Minibinder design against a Chitinophagaceae thioredoxin-like protein

The target is a thioredoxin-like fold domain-containing protein from Chitinophagaceae.

Target sequence: MSFAELDWQMTKEKKYVVVYIRSKHCTYCLMQEAQLRKNSHLKLRLERDFYFVEGKAEEDSVIVFDHTAYGNPDPQNPRQVNDFVTVYGKDKEGMVGYPLWLYFDKNYRLLLRFYGLMPPENILKILDRISAVSGEQ

Starting binder sequence: NGKIYTVDELVALGAKHAVSERGIRVMLSLYADMILKHWSEEEIEELIRKLAKEFGMSEKTMAKIVRGQLRRAAQ

Computed backbone of the complex, before any changes:
């Protein structure tokens, strides 16, 4: 789903959110997306048990997330990333890697951040652990 | 597959990937089976101290988090 659809869906039913961010010219992103297409079980888990949002780092459109607007501060610069990535994607050293995997709770609070190619079985393990915590509510 | 992490490697993974207490719980559950199989009690206590320092939490609170996840994995 898109970020715009997420905003609407979260007003109806709160779920855990998984955000996947690709960049331009990202070989690992192409590999990751191929793995997602081939793994129907992972795709079902992401789309049915979570809100699964896909985006790009260089998004020029305003992203609304948790009632906050994130723009691209310099859309004329093809390497400029959307402020969503600047806020959620940076590590302690200010670095971002792609593909970017972000896991949020039901209140838009960031739980986990991962960079690079994620094996589908590792993604499934993360989803299982998040689901177990959710079942304890 | 089957990699045995050191205490310092796991602390570094936690610092890199976990953003909240709930994120720490999720991350620990990913490595709990390896810890249960391969780590001594001294290594578990070292993990607790180092994660507590890394995340600015008390050792008592971090001990509950770490041992809770290990207990769940042992079931």
């Amino acid at each position: 789903m898109s970020f715009a659809e997420l905003d609407w869906q979260m007003t109806k039913e709160k779920k855990y959110v998984v955000v996947y961010i690709r960049s331009k010219h990202c070989t690992y992103c192409l590999m990751q997306e191929a793995q997602l297409r081939k793994n129907s079980h992972l795709k079902l888990r992401l789309e049915r048990d979570f809100y699964f949002v896909e985006g790009k780092a260089e998004e020029d459109s305003v992203i609304v997330f948790d009632h906050t607007a994130y723009g691209n501060p310099d859309p004329q610069n093809p390497r400029q990333v959307n402020d969503f990535v600047t806020v959620y994607g940076k590590d302690k050293e200010g670095m971002v890697g792609y593909p970017l995997w972000l896991y949020f709770d039901k209140n838009y609070r960031l739980l986990l951040r991962f960079y690079g190619l994620m094996p589908p079985e590792n993604i499934l393990k993360i989803l299982d652990r998040i689901s177990a915590v959710s079942g304890e509510q | 597959n089957g990699k045995i992490y050191t205490v310092d490697e796991l602390v570094a993974l936690g610092a890199k990937h976990a953003v909240s207490e709930r994120g720490i719980r999720v991350m620990l559950s990913l490595y709990a089976d390896m810890i249960l199989k391969h780590w001594s009690e001294e290594e578990i206590e070292e993990l607790i101290r180092k994660l507590a320092k890394e995340f600015g939490m008390s050792e008592k609170t971090m001990a509950k988090i770490v041992r809770g996840q290990l207990r769940r994995a042992a079931q």

All structures and effects on binding described here come from computation, not from experiment.

Trial 1 changes the binder's valine 19 to leucine and glutamate 54 to aspartate, and the predicted affinity trails that of the starting design. Val19, in a loop, lies against target residues Leu110 through Arg113 and makes a backbone hydrogen bond with Leu111. Glu54, in the third helix, forms a salt bridge with the target's Lys92. The variant cannot be placed reliably on the target, so its contacts are unknown, and neither mutation can be singled out.

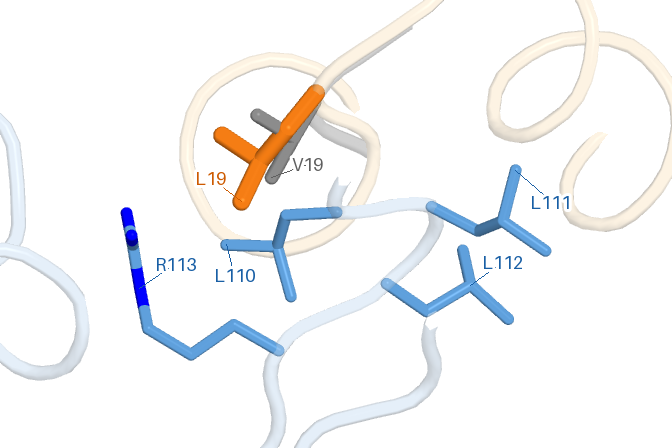
Valine 19 to leucine near target Leu110 through Arg113, with the old side chain in gray, the new one in orange and target residues in blue. These views use one predicted model apiece and draw its polar contacts as dashes; the text follows the consensus of the predictions, so the two can differ.

Trial 2 changes valine 19 to alanine alone, and the computed verdict is stabilizing for binding. Ala19 keeps the backbone hydrogen bond with the target's Leu111 and still rests against Leu110, but gives up the other packing. A smaller side chain may let the loop settle more easily against the target's strand. This variant becomes the current lead.

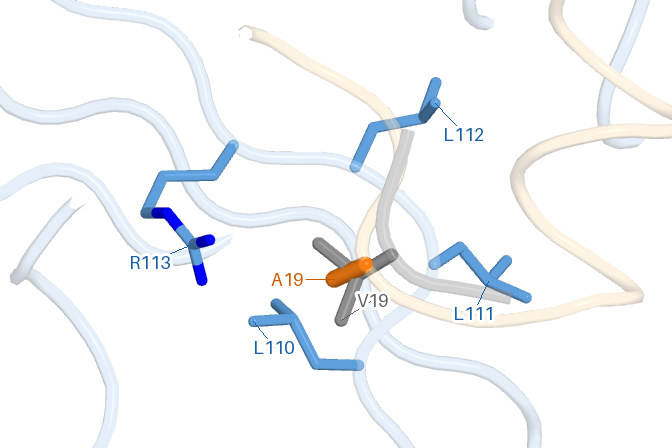
Valine 19 to alanine, with target Leu110, Leu111, Leu112 and Arg113.

In trial 3, arginine 22 to glutamate is predicted to benefit binding. Arg22, in the binder's second helix, hydrogen bonds to the target's Tyr16 and touches Leu111. Glu22 does both and also lies against Tyr16. It sits near the target's Asp105, where like charges should repel, so the shorter side chain's fit may matter more than its charge. Glu22 is carried forward.

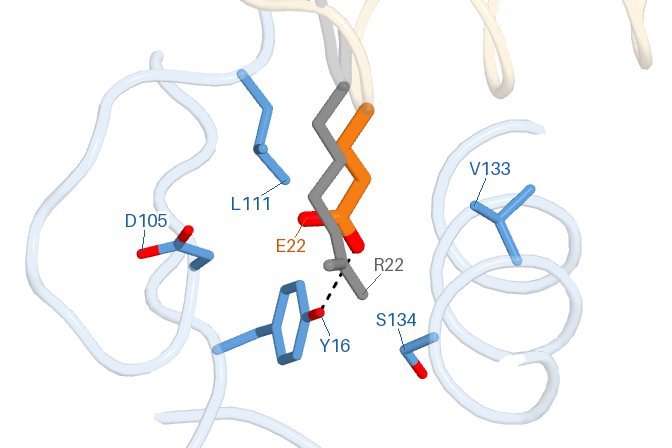
Arginine 22 to glutamate, with target Tyr16, Asp105, Leu111, Val133 and Ser134.

Trial 4 pairs glutamate 22 to arginine with glutamate 54 to aspartate, and the modelled affinity falls far below that of the current lead. Arg22 forms a salt bridge with the target's Asp105 but loses contact with Tyr16. Asp54 trades the salt bridge to the target's Lys92 for a hydrogen bond involving the backbone. Both mutations may contribute, and the new charge pair evidently does not make up for them. Neither is kept.

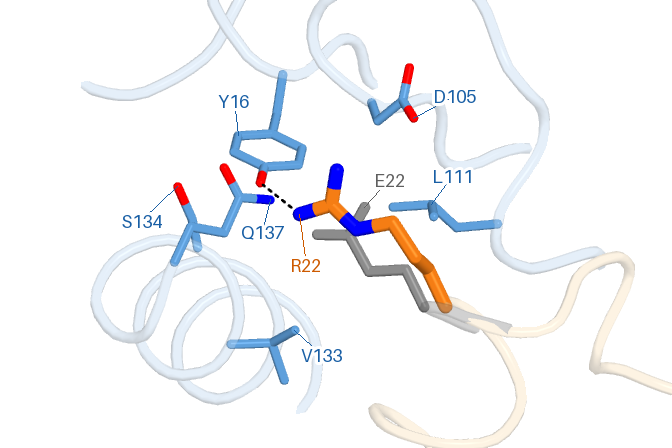
Glutamate 22 to arginine, with target Tyr16, Asp105, Leu111, Val133, Ser134 and Gln137.

Trial 5 changes alanine 18 to glycine, which is computed to be strongly destabilizing for binding. Ala18, in the binder's loop, only grazes the target's Leu111 and Leu112, and the variant has no dependable bound structure. Such light contact hardly explains the loss. Glycine may loosen a stretch whose neighbouring residues hydrogen bond to the target's backbone. Ala18 stays.

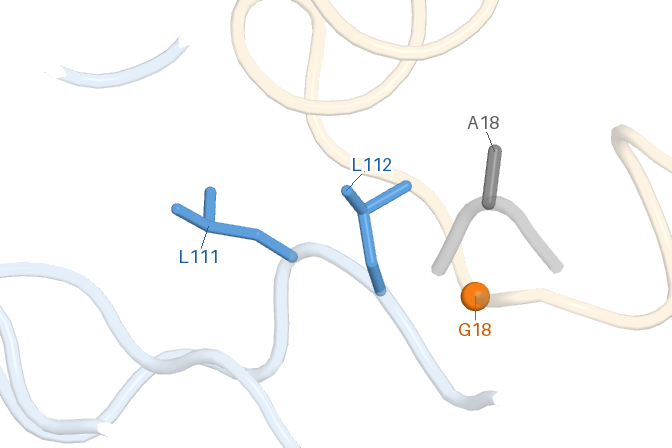
Alanine 18 to glycine, with target Leu111 and Leu112.

In trial 6, histidine 17 to tryptophan is predicted to be highly detrimental to binding. His17, in the binder's first helix, pairs its backbone with that of the target's Arg113, makes a further hydrogen bond to that backbone and leans on Phe114. With Trp17, the binder's position is uncertain. The larger ring system may not fit where the two backbones come so close. The mutation is dropped.

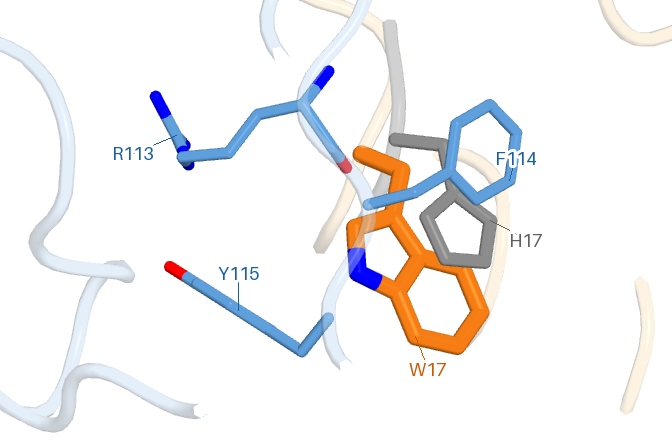
Histidine 17 to tryptophan, with target Arg113, Phe114 and Tyr115.

Trial 7 changes glutamate 54 to glutamine, and the expected affinity is below that of the current lead. The salt bridge with the target's Lys92 disappears, and Gln54 finds no lasting contact. Glutamine has nearly the shape of glutamate without its charge, which suggests that the charge is what helps here. Glu54 stays.

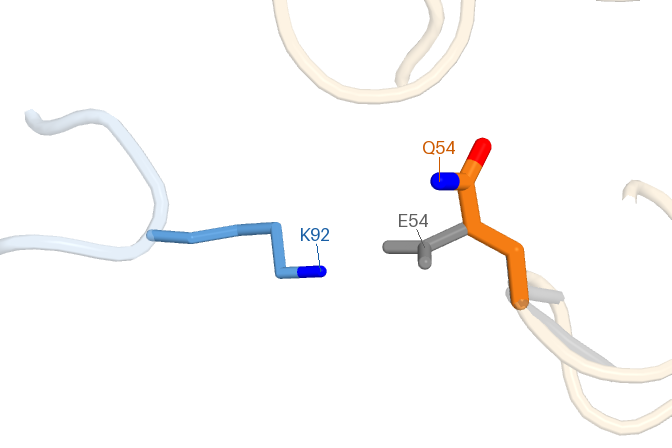
Glutamate 54 to glutamine, with target Lys92.

Trial 8 changes histidine 17 to asparagine, and the prediction is stabilizing for binding. Asn17 keeps the hydrogen bonds to the backbone of the target's Arg113 and the contact with Phe114. Unchanged contacts leave the gain unexplained, although a compact polar side chain at a tight site would fit both this result and the one for tryptophan. Asn17 joins the current lead.

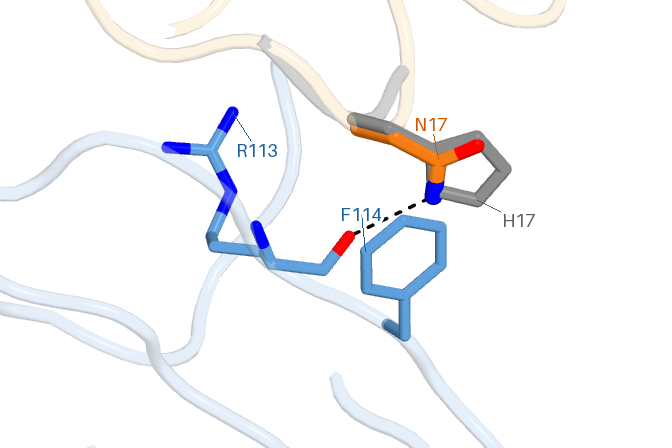
Histidine 17 to asparagine, with target Arg113 and Phe114.

In trial 9, glutamine 69 to arginine is predicted to favor binding. Gln69, in the binder's fourth helix, hydrogen bonds to the target's Glu136, and Arg69 turns this into a salt bridge. The added charge attraction probably outweighs a loss elsewhere, where the binder's Arg25 eases away from the target's Val133. Arg69 is carried forward.

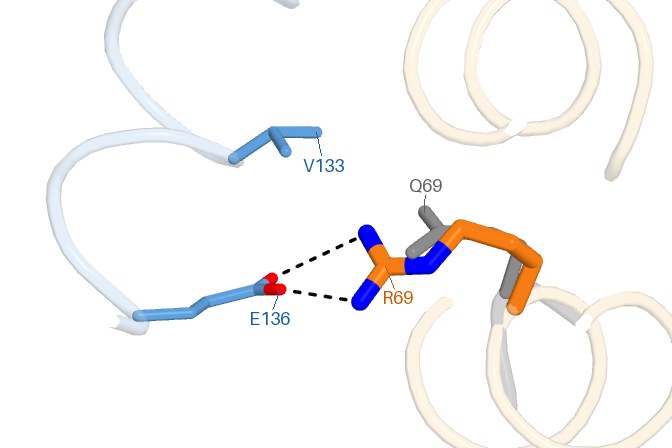
Glutamine 69 to arginine, with target Val133 and Glu136.

Trial 10 changes leucine 30 to glutamine, and the computed affinity lags far behind that of the current lead. Leu30, in the binder's second helix, nestles against Lys125, Ile126 and Arg129 on a target helix. Gln30 merely brushes Arg129, and the binder's Ser29 also loses its packing there. A polar amide seems poorly suited to a patch formed by isoleucine and the hydrocarbon stems of lysine and arginine. Leu30 stays.

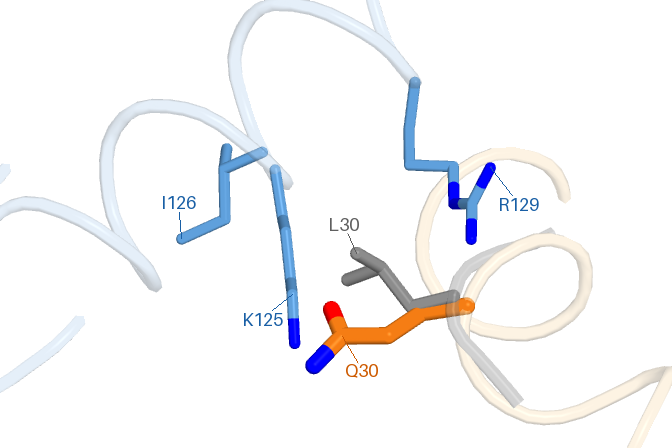
Leucine 30 to glutamine, with target Lys125, Ile126 and Arg129.

Trial 11 changes leucine 30 to valine, which is modelled as destabilizing for binding. Val30 still meets the target's Lys125 and Arg129 but no longer reaches Ile126, while the binder's Arg25 regains its packing against Val133. The penalty is milder than with glutamine, suggesting that this position needs both hydrophobic character and enough length. The current lead is unchanged.

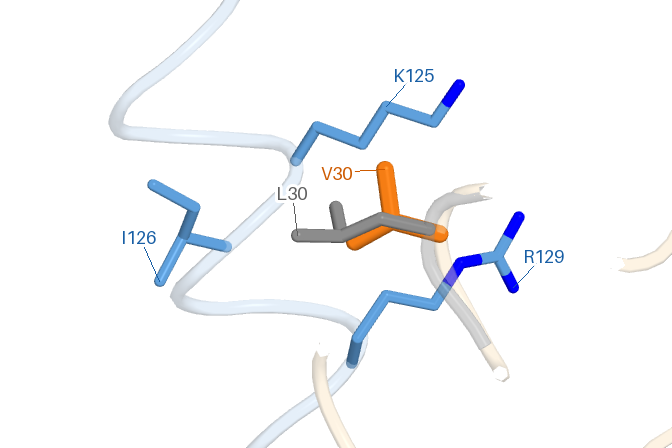
Leucine 30 to valine, with target Lys125, Ile126 and Arg129.

In trial 12, glutamate 22 to tyrosine is predicted to harm binding severely. Tyr22 keeps glutamate's contacts with the target's Tyr16 and Leu111 and removes the like charge near Asp105. It also reaches Val133 and Gln137 and hydrogen bonds to the backbone at Ile130 and Ser134. These contacts look favorable and do not explain the result, though wedging a bulky ring here may strain the rest of the interface. Glu22 stays.

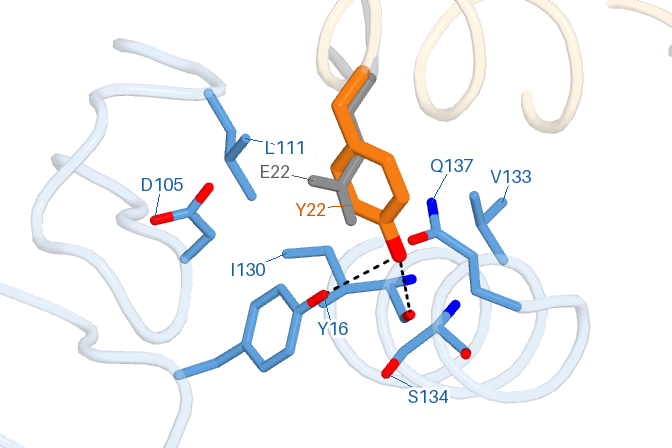
Glutamate 22 to tyrosine, with target Tyr16, Asp105, Leu111, Ile130, Val133, Ser134 and Gln137.

Trial 13 changes arginine 72 to glycine, and the predicted affinity trails that of the current lead. Arg72, in the binder's fourth helix, lies along the target's Glu136 and forms a salt bridge with it. Gly72 makes no persistent contact, and glycine also tends to weaken helices. Arg69 apparently cannot stand in for the missing side chain, and Arg72 is retained.

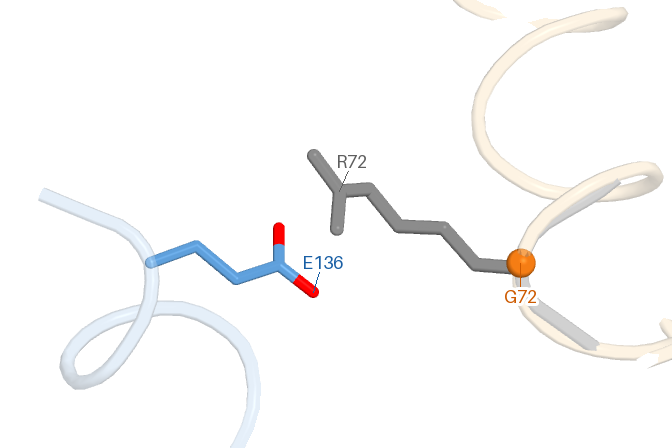
Arginine 72 to glycine, with target Glu136.

Trial 14 combines arginine 25 to lysine with methionine 27 to phenylalanine, and the computed verdict is stabilizing for binding. Both lie in the binder's second helix. Lys25 rests against the target's Val133, which Arg25 only skims. Phe27 lightly touches the target's Leu112, whereas Met27 has no regular contact. The binder's Lys16 also gains a backbone hydrogen bond with the target's Arg113. The helix may be seated more snugly, but the credit cannot be divided between the mutations. Both are carried forward.

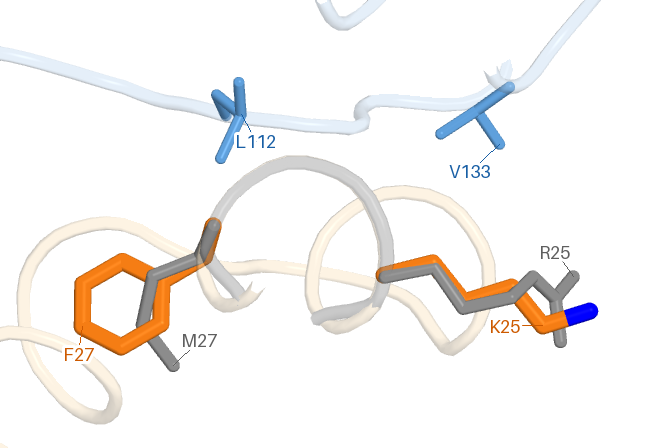
Arginine 25 to lysine and methionine 27 to phenylalanine, with target Leu112 and Val133.

In trial 15, alanine 19 to serine together with glutamate 22 to tryptophan is predicted to be very unfavorable for binding. Ser19 keeps alanine's contacts and adds a hydrogen bond to the backbone of the target's Leu110. Trp22 spreads across the target's Tyr16, Leu111, Val133, Ser134 and Gln137 but loses the hydrogen bond to Tyr16, and the binder's Lys25 comes off Val133. The tyrosine result makes bulk at position 22 a plausible cause, but serine's share is unknown. Neither mutation is kept.

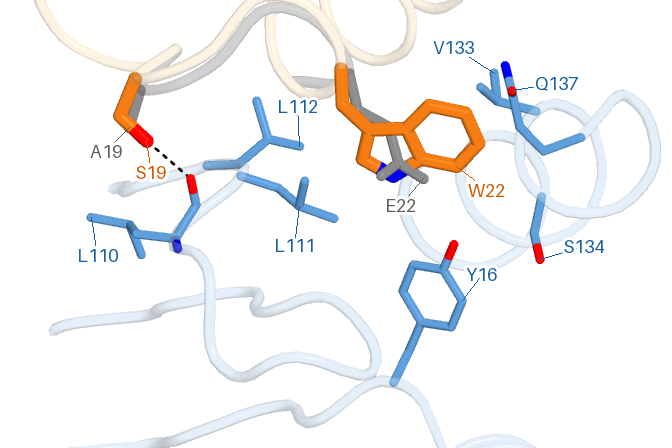
Glutamate 22 to tryptophan and alanine 19 to serine, with target Tyr16, Leu110, Leu111, Leu112, Val133, Ser134 and Gln137.

Trial 16 changes alanine 18 to arginine, and the modelled affinity is far lower than that of the current lead. Ala18 sits lightly against the target's Leu111 through Arg113, while Arg18 brings a positive charge close to Arg113. Its binder neighbours suffer too: Lys16 loses a salt bridge with the target's Asp91, Asn17 its backbone pairing with Arg113, and Ala19 its packing against Leu110. Repulsion and bulk probably displace the whole segment. Ala18 stays.

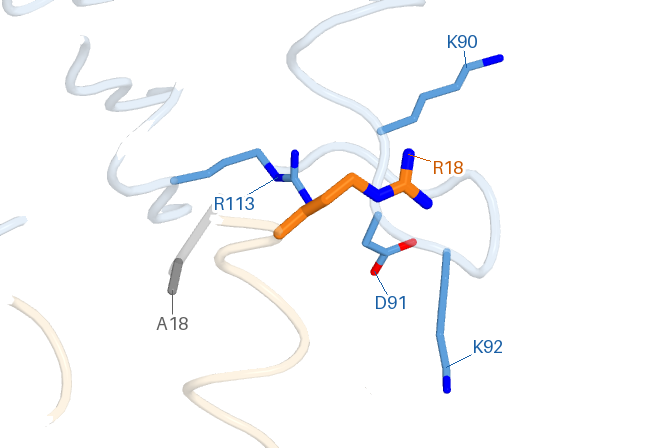
Alanine 18 to arginine, with the old binder laid onto the new pose and target Lys90, Asp91, Lys92 and Arg113 shown.

The best design is the one from trial 14, which differs from the start by Asn17, Ala19, Glu22, Lys25, Phe27 and Arg69. It is predicted to bind far better than the starting design, and its interface is modelled with confidence.

Final binder sequence: NGKIYTVDELVALGAKNAASEEGIKVFLSLYADMILKHWSEEEIEELIRKLAKEFGMSEKTMAKIVRGRLRRAAQ

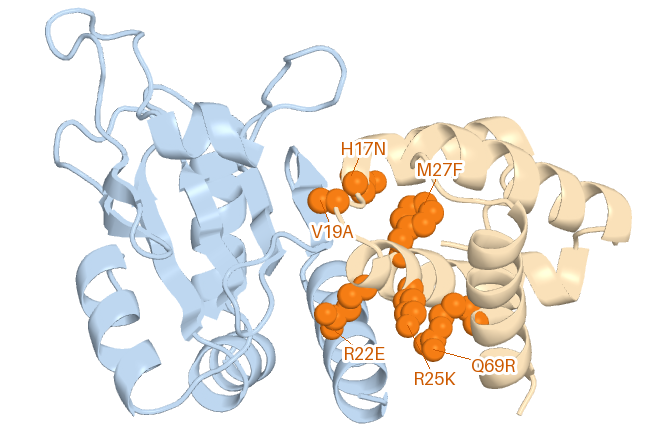
The final complex, with the target in pale blue, the binder in pale orange and the side chains that differ from the start as orange spheres.

The predictions favor a binder whose backbone pairs with the target's strand at Leu111 and Arg113. That segment does best with compact side chains: asparagine at 17 and alanine at 18 and 19. On either side, the binder's Lys16 pairs with the target's Asp91 and its Ser20 hydrogen bonds to the backbone of Leu110, though neither position is varied here.

Along the binder's second helix, the predictions favor glutamate at 22, against the target's Tyr16 and Leu111, and a hydrophobic side chain as long as leucine at 30, reaching Ile126. The binder's Val26 and Ser29, both untested, add contact with the target's helix, and Lys25 and Phe27 are supported only as a pair. Complementary charges complete the interface, with glutamate at 54 for the target's Lys92 and arginines at 69 and 72 for its Glu136.

The predictions disfavor large aromatic rings at binder positions 17 and 22, glycine or arginine at 18, a polar or shorter side chain at 30, and removing the charged side chains at 54 or 72. Extra contacts alone are a poor guide on this target, since a smaller residue that preserves the key hydrogen bonds often fares better.